# Binder replacements against a Capsulimonas DUF6933 domain

The target is a DUF6933 domain-containing protein from Capsulimonas.

Target sequence: MGMTPEDVAITLPSTSALGDWYANILFTRPEQIVLCVSEKSRLCVLITAKDADTIAQRIEDAIIEILREIGVADSQIQSEKARMAPLAYGATTDAPAMRSVIGSMTEYTKNLDFFLEAEELTLPEIARKMSDMICGPLQYARPTEAAKKLLAEA

Starting minibinder: MEIEFPFVIGPGAPNRPPGYAPFPDPDVEDPDLYTVFVFDRNGNILKKFTSEDLDEAERQAREFLQ

The predicted pose of the binder on its target:
């Protein structure tokens, strides 16, 4: 009797308080954008798509920055950074929880179009505004509030 | 814009399967070409597929992983 991929998928849960991050490249102009959304808090970050070799590090940097901007204490940020290491890549699954995150990503993608046309906001500013919108999967809490709570309870 | 190729980044589980996603490739100068990268769990690039058609490059990536 051998193990199957499904048997091996009984894996350790994510060590990070905000869970794993779901990322997708958006083919915007003049530069492509990577949208990343936290599994548990639905915080989003936005970075320009460049160089695939550095994408995980740049996503981590953006995560740390939004946590600072919403007022998370530096000690909590450093603890989450430690829980996120080592960053790893993976395929998505067809799990119900993942489908909910993709729904949030779809909503963020629609909102992003609106903010990009305004031309007044940087990607971090847009991500900050979108992360403060009411989120149905969080029972209408804001992702910024959910992130602070998760980090305080870690 | 649609969510077509999501991938996951986070603290690794030892047995996460490899994934794939499109990204700009600095080695490909033609702006009309798309490149889909296949990654292992550590972010090492296992393979890349370049095509004028993003769906074709994705299909090649899926076949590689099967």
């Amino acid at each position: 009797m051998g193990m199957t991929p499904e048997d091996v998928a009984i894996t350790l849960p994510s060590t990070s308080a905000l869970g794993d991050w779901y990322a997708n490249i958006l083919f915007t102009r003049p530069e492509q954008i990577v949208l990343c959304v936290s599994e548990k808090s639905r915080l989003c970050v936005l970075i320009t798509a460049k160089d695939a070799d550095t994408i995980a590090q740049r996503i981590e940097d953006a995560i740390i920055e939004i946590l600072r901007e919403i007022g998370v204490a530096d000690s909590q940020i450093q603890s989450e950074k430690a829980r996120m290491a080592p960053l790893a890549y993976g395929a998505t699954t067809d799990a119900p929880a993942m489908r909910s995150v993709i729904g949030s990503m779809t909503e963020y993608t629609k909102n992003l179009d609106f903010f990009l046309e305004a031309e007044e906001l940087t990607l971090p500013e847009i991500a900050r505004k979108m992360s403060d919108m009411i989120c149905g999967p969080l029972q209408y809490a804001r992702p910024t509030e959910a992130a602070k709570k998760l980090l305080a309870e870690a | 814009m649609e969510i077509e190729f999501p991938f996951v980044i986070g603290p690794g589980a030892p047995n996460r399967p490899p994934g794939y996603a499109p990204f700009p490739d600095p080695d490909v100068e033609d702006p009309d070409l798309y490149t889909v990268f296949v990654f292992d769990r550590n972010g090492n690039i296992l393979k890349k597929f370049t095509s004028e058609d993003l769906d074709e490059a994705e299909r090649q990536a899926r076949e590689f992983l099967q």

All structures and outcomes here are computed predictions, untested by experiment.

## Phenylalanine 23 to serine

Assuming the binder acquires phenylalanine 23 to serine, the complex is predicted to be less stable. The original ring reaches from a loop to the target's Val34, Ala52 and Ile55. Small, polar serine probably cannot cover this hydrophobic patch, and the mutant cannot be placed reliably.

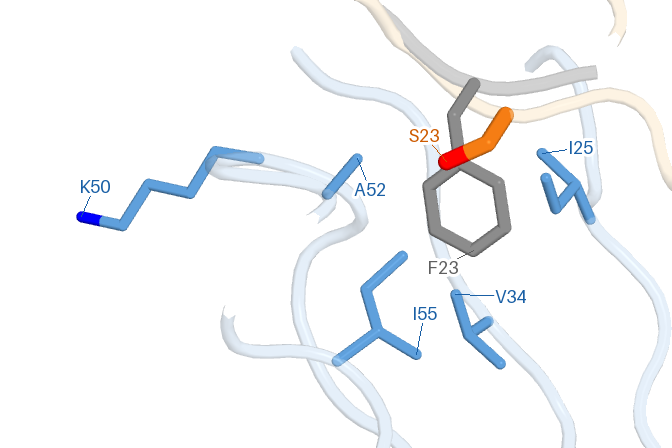
Phenylalanine 23 to serine near target Val34, Ala52 and Ile55, with the old side chain gray, the new orange and target residues blue. Only one of the repeated predictions is pictured each time, with dashes for its possible hydrogen bonds; the text counts only contacts that most of the models share.

## Proline 22 to glutamate

With proline 22 to glutamate, the modelled association seems to deteriorate. The proline, in the binder's second strand, rests against target Ile25 and Phe27. A charge likely suits these nonpolar neighbours poorly, though the mutant's position is too uncertain to tell.

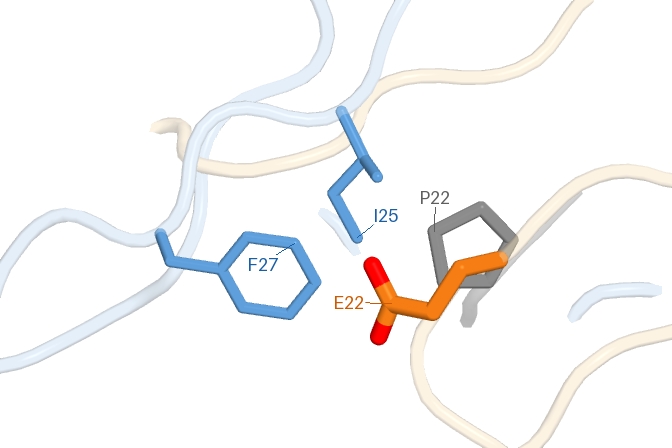
Proline 22 to glutamate, laid onto the earlier pose beside target Ile25 and Phe27.

## Tyrosine 34 to leucine

The thing to know about tyrosine 34 to leucine is that it strengthens the predicted interaction. In the binder's third strand, tyrosine lies against target Phe27, which leucine only grazes. Contacts with target Ile59 and Ser16 also disappear, so the interface does not explain the gain. This mutant becomes the parent sequence, on which further replacements are made.

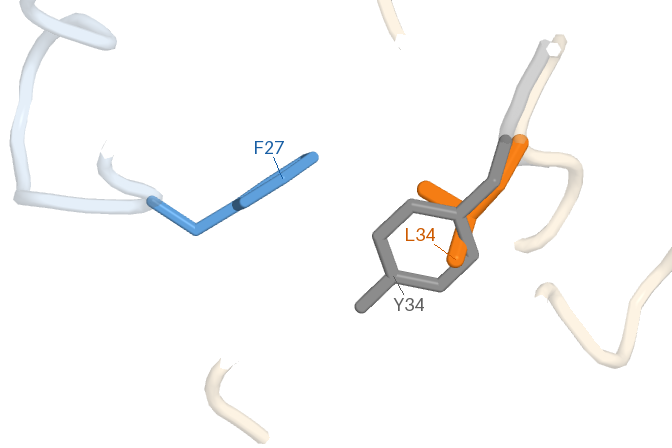
Tyrosine 34 to leucine beside target Phe27.

## Isoleucine 9 to leucine

Assuming the binder acquires isoleucine 9 to leucine, the complex is expected to be less stable. This first-strand residue keeps its backbone hydrogen bond to target Trp21 and its contact with Tyr89, but trades the target's Ala56 and Leu87 for Ile59. Isoleucine's branching near the backbone may fit better and favor the strand.

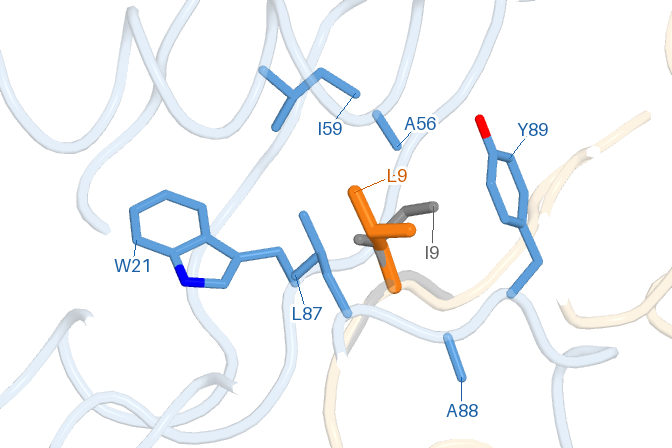
Isoleucine 9 to leucine among target Trp21, Ala56, Ile59 and Leu87.

## Phenylalanine 7 to tryptophan

With phenylalanine 7 to tryptophan, predicted binding seems to deteriorate. Both first-strand residues pair with target Ala23 through the backbone and touch Tyr89, and tryptophan also reaches target Asn24 and Val34. However, binder Ala13 loses its hydrogen bond to target Asp20, suggesting that the larger ring shifts the fit.

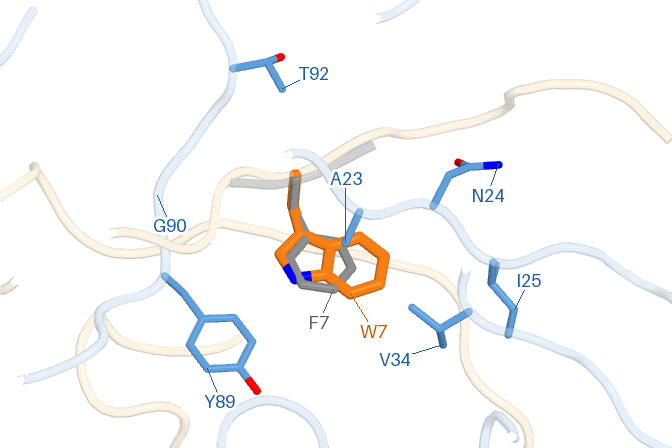
Phenylalanine 7 to tryptophan near target Ala23, Asn24, Val34 and Tyr89.

## Glutamate 4 to aspartate and proline 17 to valine

Together, glutamate 4 to aspartate and proline 17 to valine weaken the predicted interaction. Both sit in binder loops. Either acidic residue only brushes target Asn24, while valine keeps proline's contact with target Ala91 and adds a backbone hydrogen bond to it. These contacts neither explain the decline nor single out a replacement.

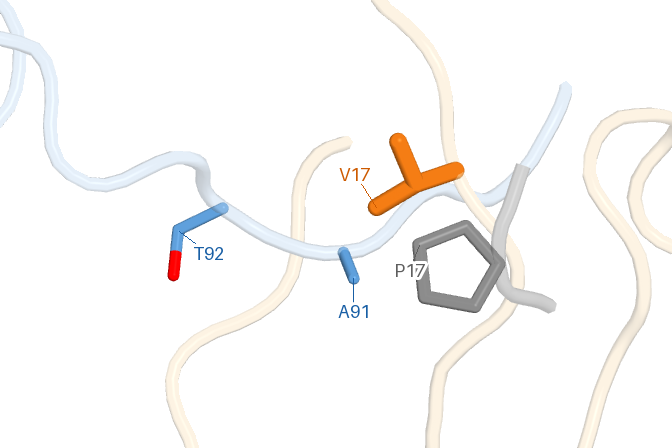
Proline 17 to valine beside target Ala91 and Thr92.

## Proline 6 to threonine and asparagine 15 to methionine

Assuming the binder acquires proline 6 to threonine and asparagine 15 to methionine, the complex is predicted to be much less stable. In the parent sequence's loops, Pro6 meets target Thr92 and Asn15 hardly reaches target Ile10. The mutant has no dependable placement. Losing proline's rigidity just before the first strand could matter, but either replacement may be responsible.

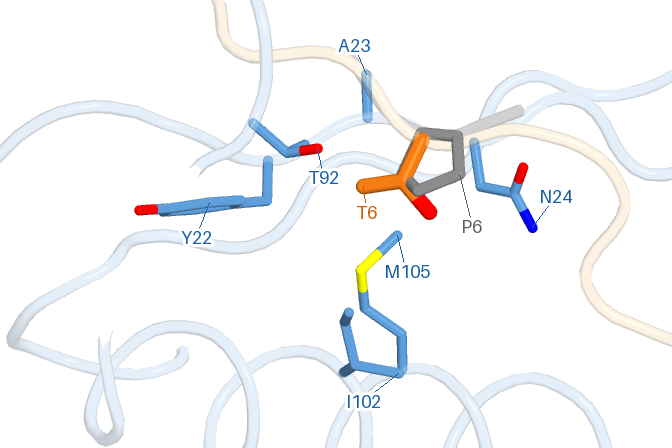
Proline 6 to threonine near target Asn24, Thr92 and Ile102.

## Phenylalanine 7 to tyrosine

With phenylalanine 7 to tyrosine, the computed association seems to deteriorate. The ring still contacts target Ala23 and Tyr89, but binder Ala13 again loses its bond to target Asp20. Like the tryptophan mutant, this suggests little tolerance for a larger, more polar ring.

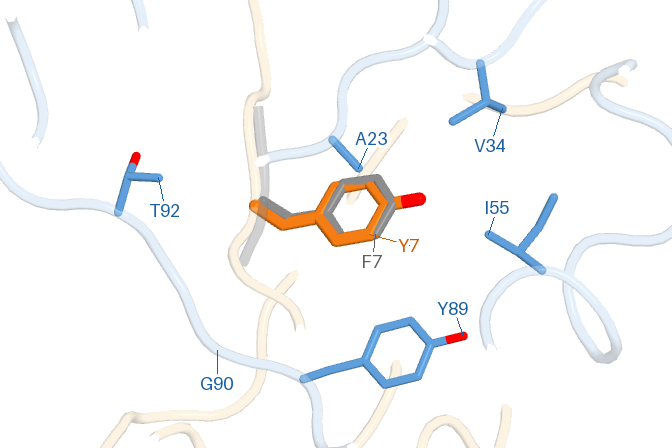
Phenylalanine 7 to tyrosine near target Ala23 and Tyr89.

## Proline 11 to glutamate

The thing to know about proline 11 to glutamate is that it greatly weakens the predicted interaction. The proline lies against target Met84, in the loop after the binder's first strand. Glutamate brings charge and flexibility, either of which might explain why no reliable binding arrangement emerges.

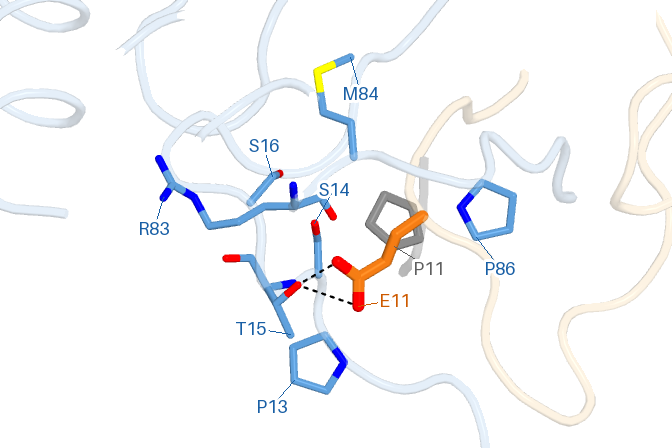
Proline 11 to glutamate near target Ser14, Arg83 and Met84.

## Proline 22 to leucine

Assuming the binder acquires proline 22 to leucine, the complex is expected to be less stable. Leucine loses target Phe27 and only skims Ile25, and binder Arg41 loses its backbone bond to target Tyr89. Since both glutamate and leucine fall short, proline's compact ring probably matters beyond being nonpolar.

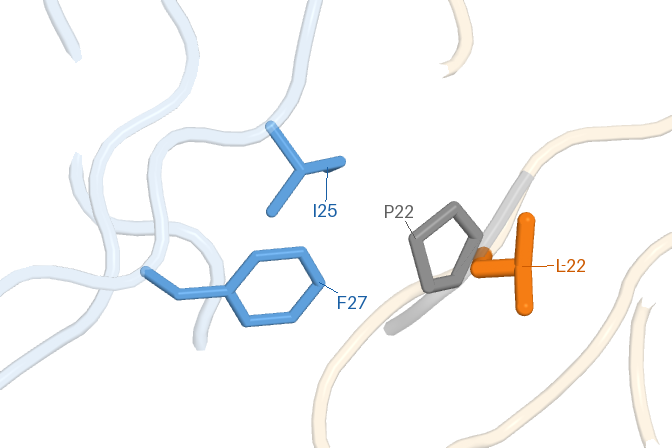
Proline 22 to leucine beside target Ile25 and Phe27.

## Glycine 19 to valine and proline 31 to glutamate

With glycine 19 to valine and proline 31 to glutamate, the predicted association seems to improve greatly. In the second strand, glycine scarcely meets target Gly90 and Ala91, whereas valine sits against both and Tyr89. Binder position 31, in a loop, makes no lasting target contact either way. Valine filling a gap is plausible, but its effect is not isolated. Both replacements enter the parent sequence.

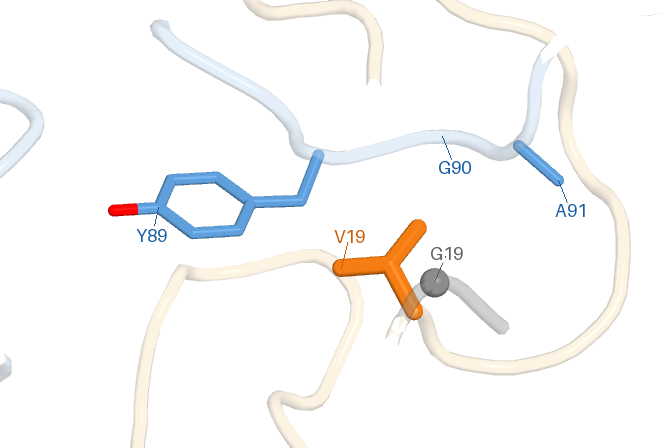
Glycine 19 to valine against target Tyr89, Gly90 and Ala91.

## Phenylalanine 23 to alanine

The thing to know about phenylalanine 23 to alanine is that it sharply weakens the modelled interaction. The ring now covers target Ile25, Ala49, Ala52 and Ile55. Alanine grazes the first three and misses the last, so this patch apparently needs bulk as well as hydrophobicity.

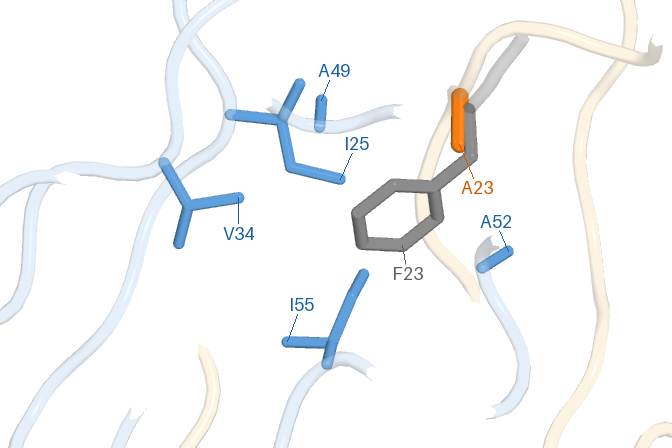
Phenylalanine 23 to alanine among target Ile25, Ala49, Ala52 and Ile55.

## Proline 22 to isoleucine and phenylalanine 23 to leucine

Assuming the binder acquires proline 22 to isoleucine and phenylalanine 23 to leucine, the complex is predicted to be far less stable. Isoleucine keeps target Phe27 but loses Ile25, and leucine keeps target Ile25, Ala52 and Ile55 but loses Ala49. Shape seems to matter here, although the two effects cannot be separated.

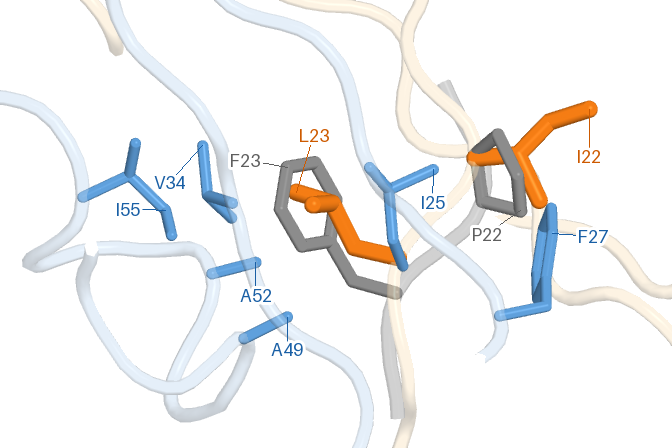
Proline 22 to isoleucine and phenylalanine 23 to leucine near target Ile25, Phe27, Ala49 and Ala52.

## Proline 14 to glycine

With proline 14 to glycine, the computed association seems to hold. This loop proline contacts target Gly90 and Met98, while glycine merely brushes target Ala88 and Tyr89. The proline's contacts appear dispensable, but with no clear gain, the parent sequence keeps it.

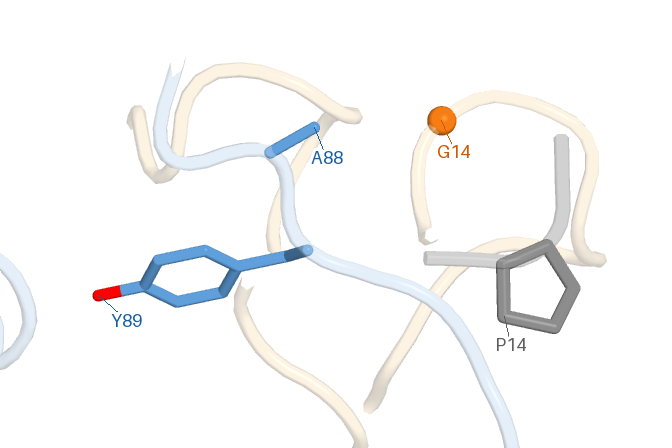
Proline 14 to glycine near target Ala88 and Tyr89, with the old binder laid onto the new pose.

## Alanine 13 to threonine

The thing to know about alanine 13 to threonine is that it weakens the predicted interaction. Alanine's backbone bonds to target Asp20, whereas threonine makes no persistent contact, and binder Gly12 also lets go of that aspartate. The branched side chain may reshape the loop.

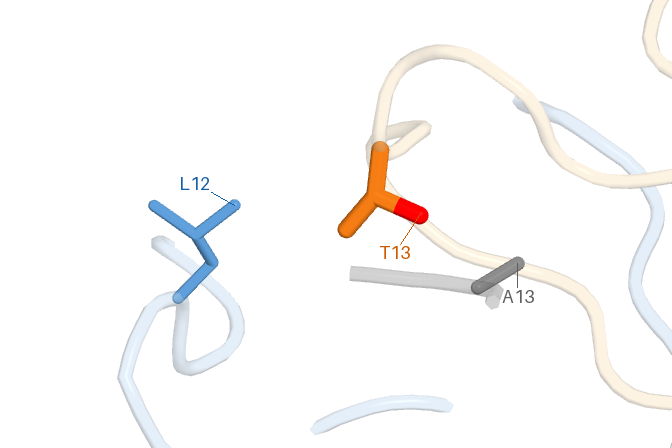
Alanine 13 to threonine near target Leu12, with the old binder laid onto the new pose.

## Arginine 16 to threonine

Assuming the binder acquires arginine 16 to threonine, the complex is expected to be more stable. This loop arginine forms a salt bridge with target Asp20 in the starting design, but has no stable partner in the parent sequence. Threonine nestles against target Ala91 and hydrogen-bonds to its backbone, suggesting that a short polar group suits this spot. The replacement is carried forward.

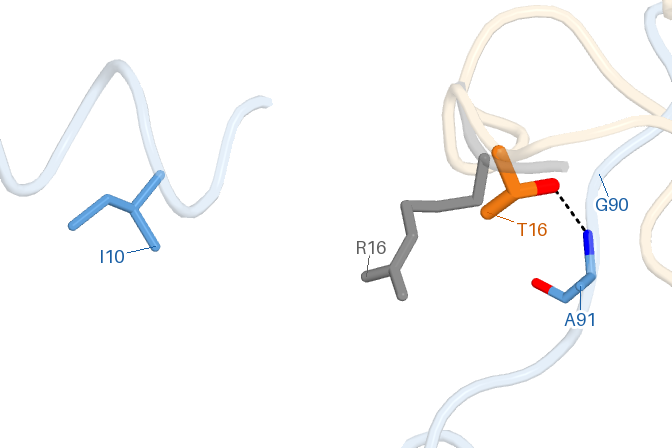
Arginine 16 to threonine beside target Gly90 and Ala91.

## Valine 8 to isoleucine

With valine 8 to isoleucine, the predicted association seems to hold. Both first-strand residues touch target Asp20, Tyr22 and Thr92 and bond to target Gly90 through the backbone. Isoleucine also reaches target Met98, without clear benefit, so valine stays.

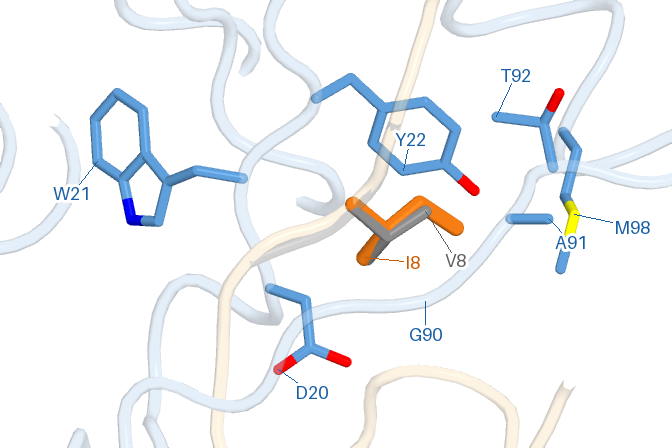
Valine 8 to isoleucine among target Asp20, Tyr22, Thr92 and Met98.

## What the predictions favor

The best design combines Thr16, Val19, Glu31 and Leu34. It has a confidently modelled interface and is predicted to bind far better than the starting binder.

Final sequence: MEIEFPFVIGPGAPNTPPVYAPFPDPDVEDEDLLTVFVFDRNGNILKKFTSEDLDEAERQAREFLQ

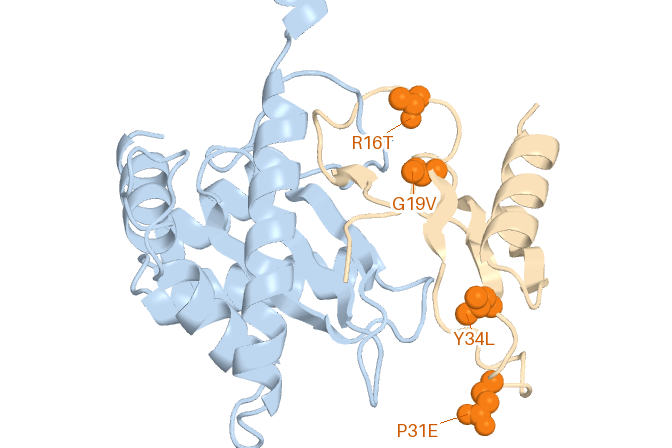
The final complex, with the target pale blue, the binder pale orange and the replaced side chains as orange spheres.

The predictions favor a binder strand whose backbone pairs with target Trp21, Ala23 and Gly90. Along it, they prefer phenylalanine at 7, valine or isoleucine at 8, and isoleucine at 9. The following binder loop does best with Pro11 against target Met84 and a small Ala13 bonded to target Asp20.

Target Tyr89 to Ala91 accommodate short binder side chains: Thr16 for its hydrogen bond, and Val19, tested only alongside Glu31. The target's hydrophobic patch around Ile25, Phe27, Ala52 and Ile55 favors the binder's compact Pro22 and aromatic Phe23. At binder position 34, leucine is preferred to tyrosine, for unclear reasons.

The models argue against glutamate at binder positions 11 and 22, a small residue at 23, a larger ring at 7 and threonine at 13. Extra contacts alone do not reliably improve predicted binding.